# Mutating an antibody Fv against a Treponema HPt domain

## The starting design

The target is an HPt domain-containing protein from an unclassified Treponema, and the binder is an antibody Fv. All structures and binding outcomes here are computed predictions, not assay measurements.

Target: MTVKEVYEQTNSDYEDAMERLGSEKLISKYLLKFMDLTDYSDMINSIQIKDWDGGFKASHNLKGIALNMSFTELARSGSELCDTMRHGAPKTDISELVSKVSSDYKTIMNILEKYKEEM

Starting design: VH: QVQLVQSGAEVKKPGSSVKVSCKASGGSFSKYGIGWVRQAPGQGLEWMGVINPKLDYTDYPQRFQGRVTITADESTATAYMELRSLRSDDTAVYYCARPLNRFALLGIYAYWGQGTLVTVSS VL: DIQMTQSPSSLSASVGDRVTITCRASDMDSLDLNWYQHKPGEAPKLLIYSAEILQTGVPSRFSGSGSGTDFTLTINNLQPEDFATYYCQQISFNSLSFGGGTKVEIK

In silico complex, binder last:
Amino acid sequence: MTVKEVYEQTNSDYEDAMERLGSEKLISKYLLKFMDLTDYSDMINSIQIKDWDGGFKASHNLKGIALNMSFTELARSGSELCDTMRHGAPKTDISELVSKVSSDYKTIMNILEKYKEEM
Amino acid sequence: QVQLVQSGAEVKKPGSSVKVSCKASGGSFSKYGIGWVRQAPGQGLEWMGVINPKLDYTDYPQRFQGRVTITADESTATAYMELRSLRSDDTAVYYCARPLNRFALLGIYAYWGQGTLVTVSS
Amino acid sequence: DIQMTQSPSSLSASVGDRVTITCRASDMDSLDLNWYQHKPGEAPKLLIYSAEILQTGVPSRFSGSGSGTDFTLTINNLQPEDFATYYCQQISFNSLSFGGGTKVEIK
Repeated sequence: MTVKEVYEQTNSDYEDAMERLGSEKLISKYLLKFMDLTDYSDMINSIQIKDWDGGFKASHNLKGIALNMSFTELARSGSELCDTMRHGAPKTDISELVSKVSSDYKTIMNILEKYKEEM
Repeated sequence: QVQLVQSGAEVKKPGSSVKVSCKASGGSFSKYGIGWVRQAPGQGLEWMGVINPKLDYTDYPQRFQGRVTITADESTATAYMELRSLRSDDTAVYYCARPLNRFALLGIYAYWGQGTLVTVSS
Repeated sequence: DIQMTQSPSSLSASVGDRVTITCRASDMDSLDLNWYQHKPGEAPKLLIYSAEILQTGVPSRFSGSGSGTDFTLTINNLQPEDFATYYCQQISFNSLSFGGGTKVEIK
């Protein structure tokens, strides 16, 4: 599986990533390091215990990572969830937003597992 | 040719705030982030944060959370850094910088403003 | 945040010397490593990005190398205009930090 195929299979923006990061070599390094990040699990754990400051910080980090990698869907869903915790407890039920972020994240992780195996 | 021109030197009292401007020319302002870096006398370079207007993104190191605000006005191609609750150890030269790559969040700073000296003294 | 340790903090050298400066990241999360030159009264200047790529207009006597946590800036045939302070800069997904600097002084 190529770097470009990872972006195609995750419905993400390969050309934006190339323009931002400059080479497939660097993108590949970032793709592999993404798999080791704890921001997703930190966000989920913070939300479960109603630590809204921790949830905001972790989701803000996840948004930044997704923007940096040009993961289009995760950047959108992560940003939306991040905004609900910006000023403390969300004003509405966030369970659907959490499910969307989780789905977007797991889609990426599934493709990256295949990418790593086929290297 | 990309140029970043900063506002002039300022003398401030402790407890006040300062707002430094950075006007960009010779490029597409909204497609690039603007970062802020300072250097106190006898010290190294210290990153203060970034704004990327296109990506609706700002970020600051924890040391500056709550004290710094970075904003941008796309119509004038100008970024601003405001530092509040000034202390004497905030005396420094403040630089704005633009990354090499379009859409970068955290930058390889290829272009720099001339620097703005902010002196904090009573 | 990733801590960047530069060595040495200062060094003395003569025109024509080879100078080596090292930068070590506190962990493997550093994804991009860049080098800057800074002279008093001037803005910092980008020398090298992505550990090894020379910025436009930088003389070929500058070179960068390294990977993982250990990175090196080398200046061959040191010139009078190279006496300055040099900083490494790391970029990770969500942090950016500079090393403490290495002052290169005339012997």

Numbering runs sequentially along each chain. Binder residues carry a VH or VL prefix, and unprefixed residues belong to the target.

The Fv sits on a largely helical surface. In CDR-H2, VH Tyr57 lies against His60, Gly64 and Leu67. In CDR-H3, VH Arg102 pairs with Glu19, while VH Leu105 covers Gly64, Leu67 and Asn68. VL Asp29 pairs with Lys33, and VL Phe93 rests on a mostly hydrophobic patch. Each trial mutates the incumbent, the best design so far.

## Trial 1: VL F93M

The complex bearing VL F93M is likely no different in tightness from the incumbent's. In CDR-L3, methionine touches the same residues as phenylalanine: Tyr30, Lys33, Phe34, Leu37, Ile65 and Met69. A flexible nonpolar chain apparently serves as well as a ring, but the tie leaves the incumbent in place.

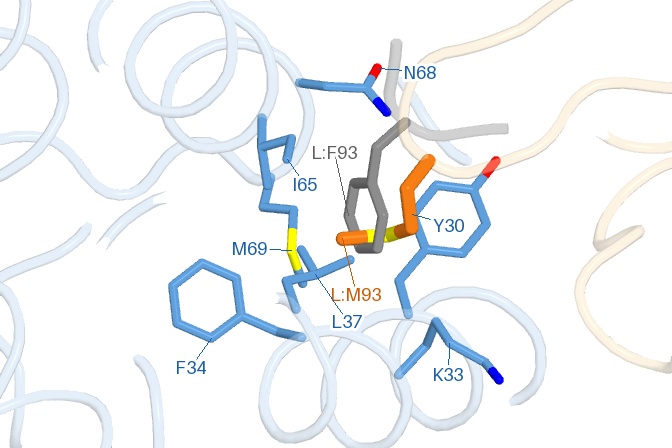
VL F93M near Tyr30, Leu37 and Ile65, with the old side chain gray, the new one orange and target residues blue. Each close-up shows one of several predicted models, with close polar atoms joined by dashes; the text follows the consensus of the predictions, so the two can differ.

## Trial 2: VL L31I

VL L31I is a probable wash for binding. This CDR-L1 position keeps its packing on Tyr30 and Lys33 but loses its contact with Lys29, including a backbone hydrogen bond. The Lys29 contact therefore looks dispensable. The incumbent stays.

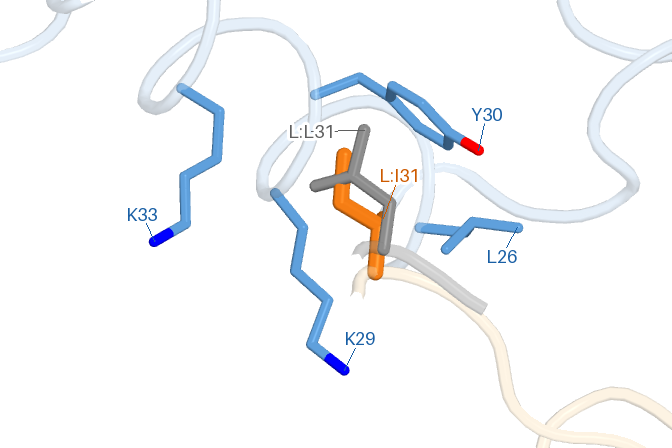
VL L31I beside Lys29, Tyr30 and Lys33.

## Trial 3: VL F93L

With VL F93L, the complex is predicted to form about as readily. Leucine reaches the same patch as phenylalanine, and neighboring VL Asn94 picks up Ile65. Hydrophobic coverage again seems to matter more than aromaticity, and VL Phe93 is retained.

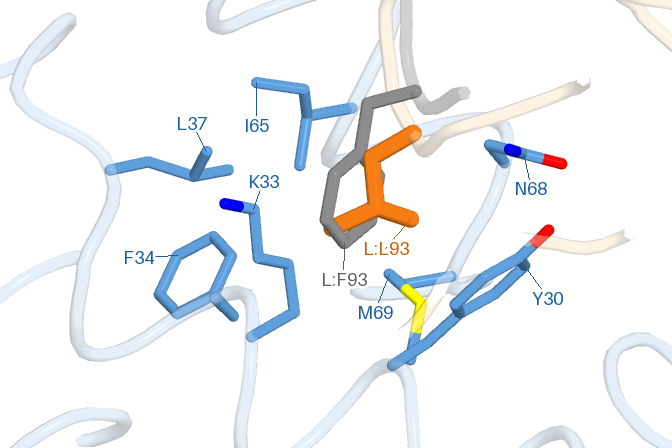
VL F93L among Tyr30, Phe34, Leu37, Ile65 and Met69.

## Trial 4: VH A104L

Judged against the incumbent, the VH A104L variant's predicted hold is far firmer. The alanine in CDR-H3 only grazes Arg20, whereas leucine packs against Tyr30, plausibly filling unused space.

The surroundings shift too. VH Lys31 gains a salt bridge to Glu19, VH Phe103 a backbone-to-backbone hydrogen bond with Arg20, and VH Leu105 a backbone hydrogen bond to Asn68. VH Asn101 lets go of Arg20, and VH Arg102 loses its Glu19 salt bridge. The benefit may lie in this whole rearrangement. The variant becomes the incumbent.

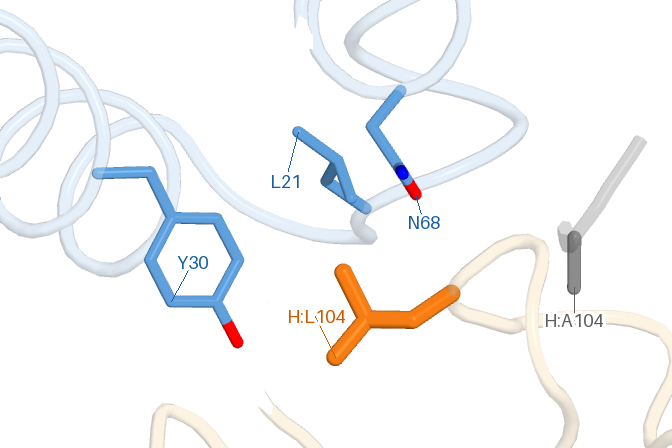
VH A104L near Leu21, Tyr30 and Asn68, with the old binder laid onto the new pose.

## Trial 5: VL D29E

The VL D29E mutation severely compromises predicted affinity. In the current incumbent, this CDR-L1 aspartate only brushes Lys33, and the longer glutamate brushes Leu37 instead. Farther away, VH Leu55 loses Leu67 and VH Asp56 loses its backbone hydrogen bond to Lys63. Preserving charge is not enough, perhaps because the extra length shifts how the Fv sits. The mutation is dropped.

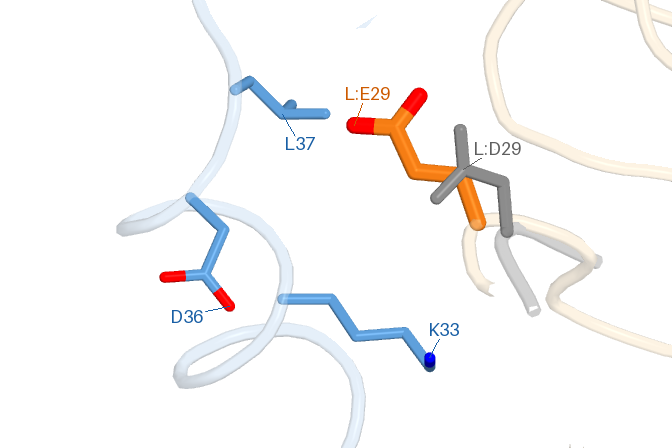
VL D29E near Lys33, Asp36 and Leu37.

## Trial 6: VL D32Q

If VL D32Q is made, the binder is expected to bind worse. The CDR-L1 aspartate scarcely meets Tyr30, while glutamine hydrogen-bonds to it. The contacts do not explain the decline, and they show that an added bond need not help. VL Asp32 stays.

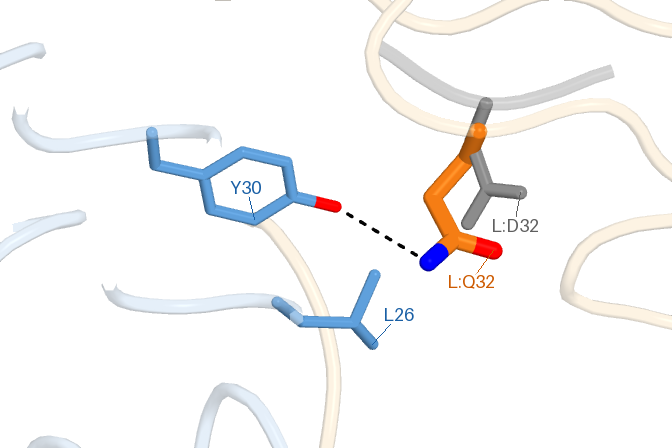
VL D32Q beside Leu26 and Tyr30.

## Trial 7: VL N94R

The complex bearing VL N94R is likely far looser than the incumbent's. In CDR-L3, arginine keeps asparagine's packing on Asn61 and adds a salt bridge to Asp39. That looks favorable, so the cost presumably lies elsewhere, perhaps in accommodating and desolvating a long, charged side chain. It is not kept.

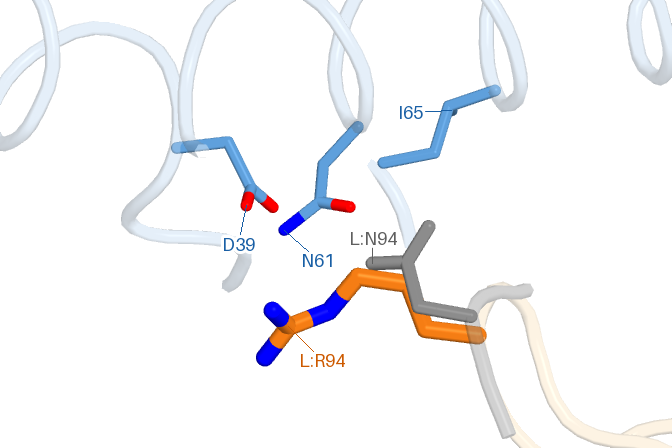
VL N94R near Asp39, Asn61 and Ile65.

## Trial 8: VH R102P

VH R102P is a probable impairment, and a large one. The CDR-H3 arginine lies against Leu21 and Gly22, but the proline variant cannot be placed reliably on the target. Proline removes a charge and a backbone NH while restricting the loop's shape, and any of these could matter. The arginine remains.

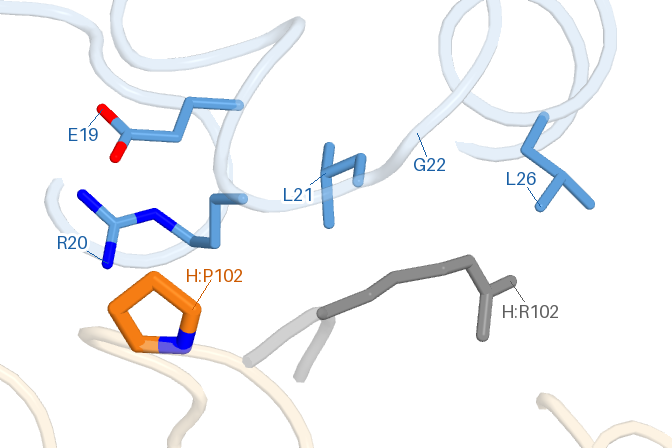
VH R102P near Arg20, Leu21 and Gly22, with the variant laid onto the earlier design's pose.

## Trial 9: VL F93Y

With VL F93Y, the complex is predicted to form far less readily. The phenylalanine now contacts Lys33, Leu37, Ile65, Asn68 and Met69, whereas tyrosine yields no dependable binding geometry. Since methionine and leucine are tolerated, albeit in the starting design, the hydroxyl may be too polar or too bulky for this patch. The mutation is discarded.

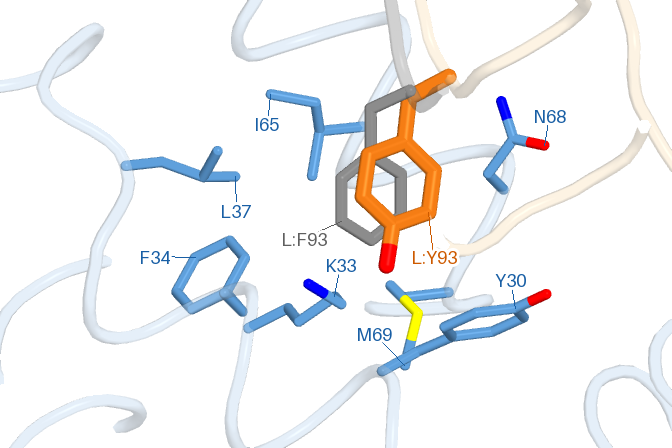
VL F93Y among Lys33, Leu37, Ile65 and Met69.

## Trial 10: VH L55F

Against the incumbent, the VH L55F variant's modelled hold is far looser. This CDR-H2 leucine rests on Leu67, and with phenylalanine the placement of the Fv becomes uncertain. A rigid ring may not fit where a smaller aliphatic group does, so it is not adopted.

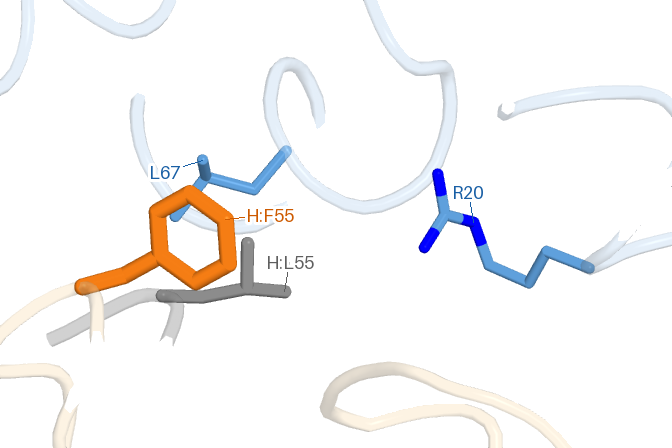
VH L55F beside Arg20 and Leu67.

## Trial 11: VH L104I

The VH L104I mutation compromises predicted affinity. Both isomers touch Tyr30, so the contacts offer no explanation. Isoleucine branches closer to the backbone and may suit the CDR-H3 conformation less well. Leucine stays.

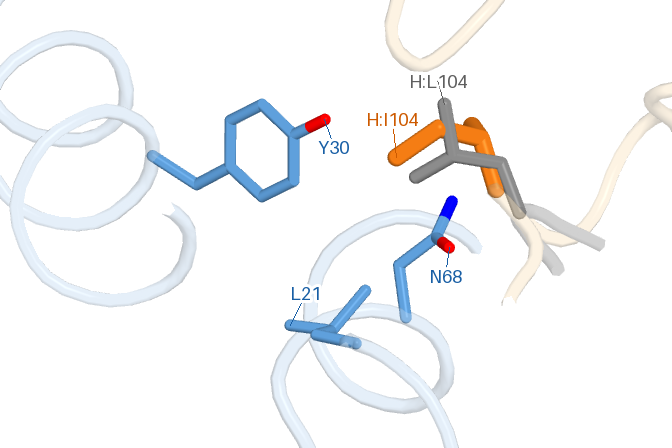
VH L104I near Leu21, Tyr30 and Asn68.

## Trial 12: VH L105S

If VH L105S is made, the binder is expected to bind far worse. Leucine packs on Leu67 and Asn68, with a backbone hydrogen bond to the latter. The serine variant finds no trustworthy pose. Small, polar serine probably cannot supply the nonpolar surface that seats CDR-H3 on this helix, and it is rejected.

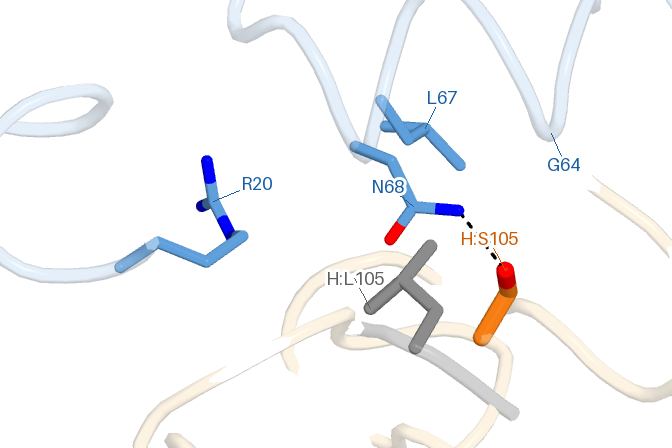
VH L105S near Gly64, Leu67 and Asn68.

## Trial 13: VH N101H

The complex bearing VH N101H is likely far looser than the incumbent's. The CDR-H3 asparagine only skims Glu19. Histidine skims Glu19 and Arg20, and VH Phe103 gains Leu26. These small changes do not account for the loss, though asparagine might help shape the loop. The incumbent stands.

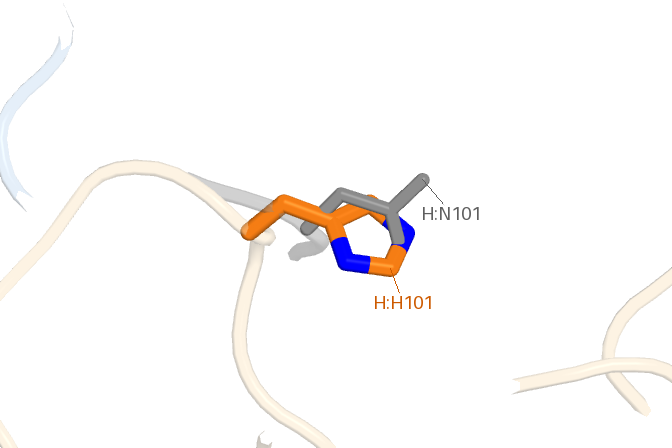
VH N101H, with no target residue close enough to be drawn.

## Trial 14: VH L55E

VH L55E is a probable improvement in binding. Glutamate keeps leucine's contact with Leu67 and adds a salt bridge to Arg20. Meanwhile, VH Arg102 gains salt bridges to Asp16 and Glu19 and a backbone hydrogen bond to Arg20, although VH Leu104 leaves Tyr30.

Unlike phenylalanine, glutamate offers both flexibility and a charge complementary to Arg20, which may organize this charged cluster. The variant becomes the incumbent, carrying VH A104L with it.

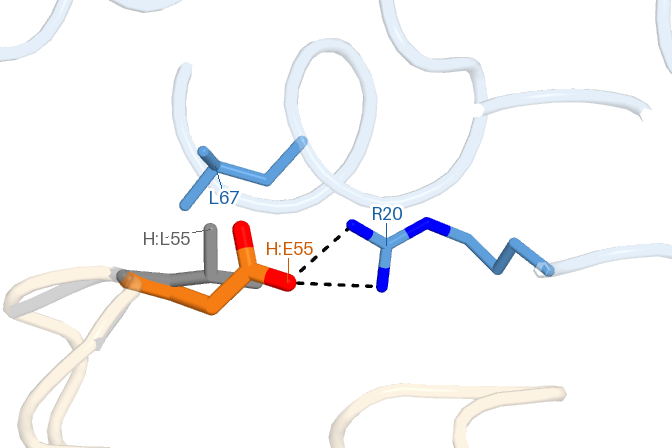
VH L55E beside Arg20 and Leu67.

## Trial 15: VL N94A

With VL N94A, the complex is predicted to form less readily. Asparagine packs against Asn61, which alanine hardly reaches. Together with the arginine result, this suggests that the position suits a medium-sized, neutral polar side chain. VL Asn94 is kept.

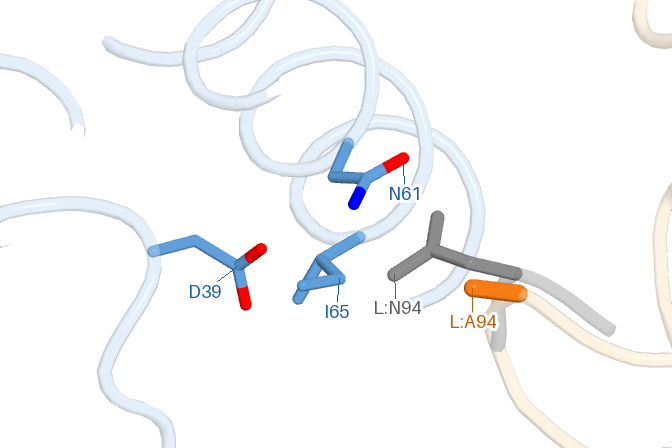
VL N94A near Asp39, Asn61 and Ile65.

## Trial 16: VH Y57H

Compared with the incumbent, the VH Y57H variant's predicted hold is looser. Histidine keeps His60 and Leu67 but trades Gly64 for Lys63. Glycine leaves an open spot on a helix, which tyrosine's broader ring probably covers better. The tyrosine stays in CDR-H2.

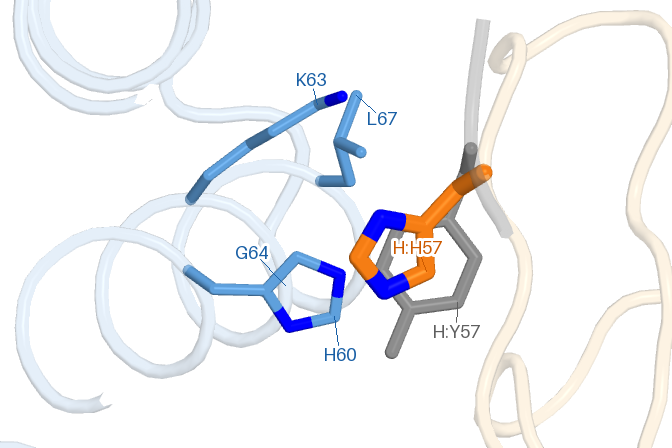
VH Y57H against His60, Lys63, Gly64 and Leu67.

## Trial 17: VH F103Y

The VH F103Y mutation boosts predicted affinity. The CDR-H3 phenylalanine packs on Leu21 and Tyr30. Tyrosine keeps both, adds Leu26 and hydrogen-bonds to Tyr30, while VH Glu55 loses its Leu67 contact. The same substitution fares poorly at VL 93, but here the hydroxyl appears to find a partner without sacrificing ring packing. This variant becomes the incumbent.

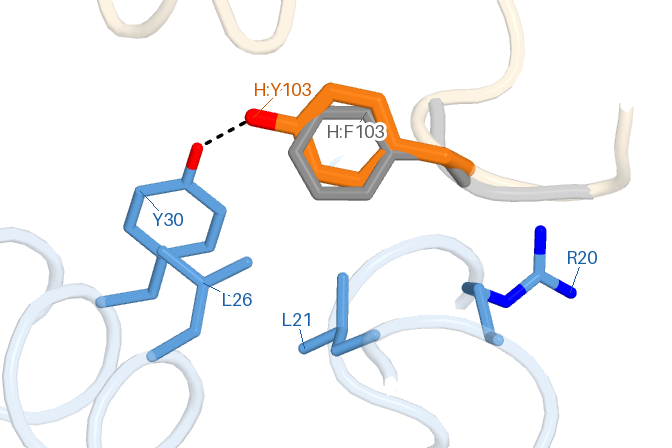
VH F103Y among Arg20, Leu21, Leu26 and Tyr30.

## The final design

The best design overall combines VH A104L, L55E and F103Y with an unchanged VL. Its interface is confidently modelled, and it is predicted to bind far better than the start.

Final design: VH: QVQLVQSGAEVKKPGSSVKVSCKASGGSFSKYGIGWVRQAPGQGLEWMGVINPKEDYTDYPQRFQGRVTITADESTATAYMELRSLRSDDTAVYYCARPLNRYLLLGIYAYWGQGTLVTVSS VL: DIQMTQSPSSLSASVGDRVTITCRASDMDSLDLNWYQHKPGEAPKLLIYSAEILQTGVPSRFSGSGSGTDFTLTINNLQPEDFATYYCQQISFNSLSFGGGTKVEIK

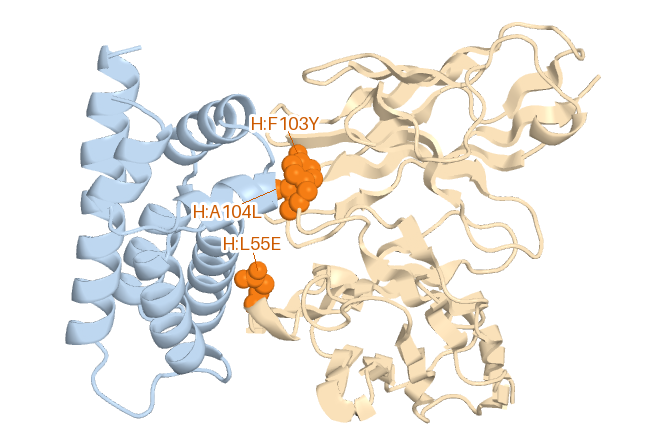
The final complex, with the target pale blue, the binder pale orange and the side chains that differ from the start as orange spheres.

## What this target wants from a binder

Along the helix bearing His60, Gly64, Leu67 and Asn68, the predictions favor broad packing from tyrosine at VH 57 and leucine at VH 105, supported by backbone hydrogen bonds from VH Asp56 and VH Thr58. At VH 104, which ends up against Asn68, they prefer leucine to alanine or isoleucine.

Around Asp16, Glu19 and Arg20, they favor complementary charges: glutamate at VH 55 for Arg20, and VH Arg102 and VH Lys31 for the acids. At Leu21, Leu26 and Tyr30, they favor tyrosine at VH 103, which both packs and hydrogen-bonds.

The patch around Leu37, Ile65 and Met69 suits a nonpolar residue at VL 93, with phenylalanine, methionine and leucine comparable in the starting design. Beside it, asparagine at VL 94 suits Asn61.

The predictions argue against tyrosine at VL 93, phenylalanine at VH 55, proline at VH 102, and smaller replacements at VH 57, VH 105 or VL 94. They also disfavor enlarging VL Asp29, VL Asp32, VL Asn94 or VH Asn101 in the ways tried, even when doing so adds a hydrogen bond or salt bridge.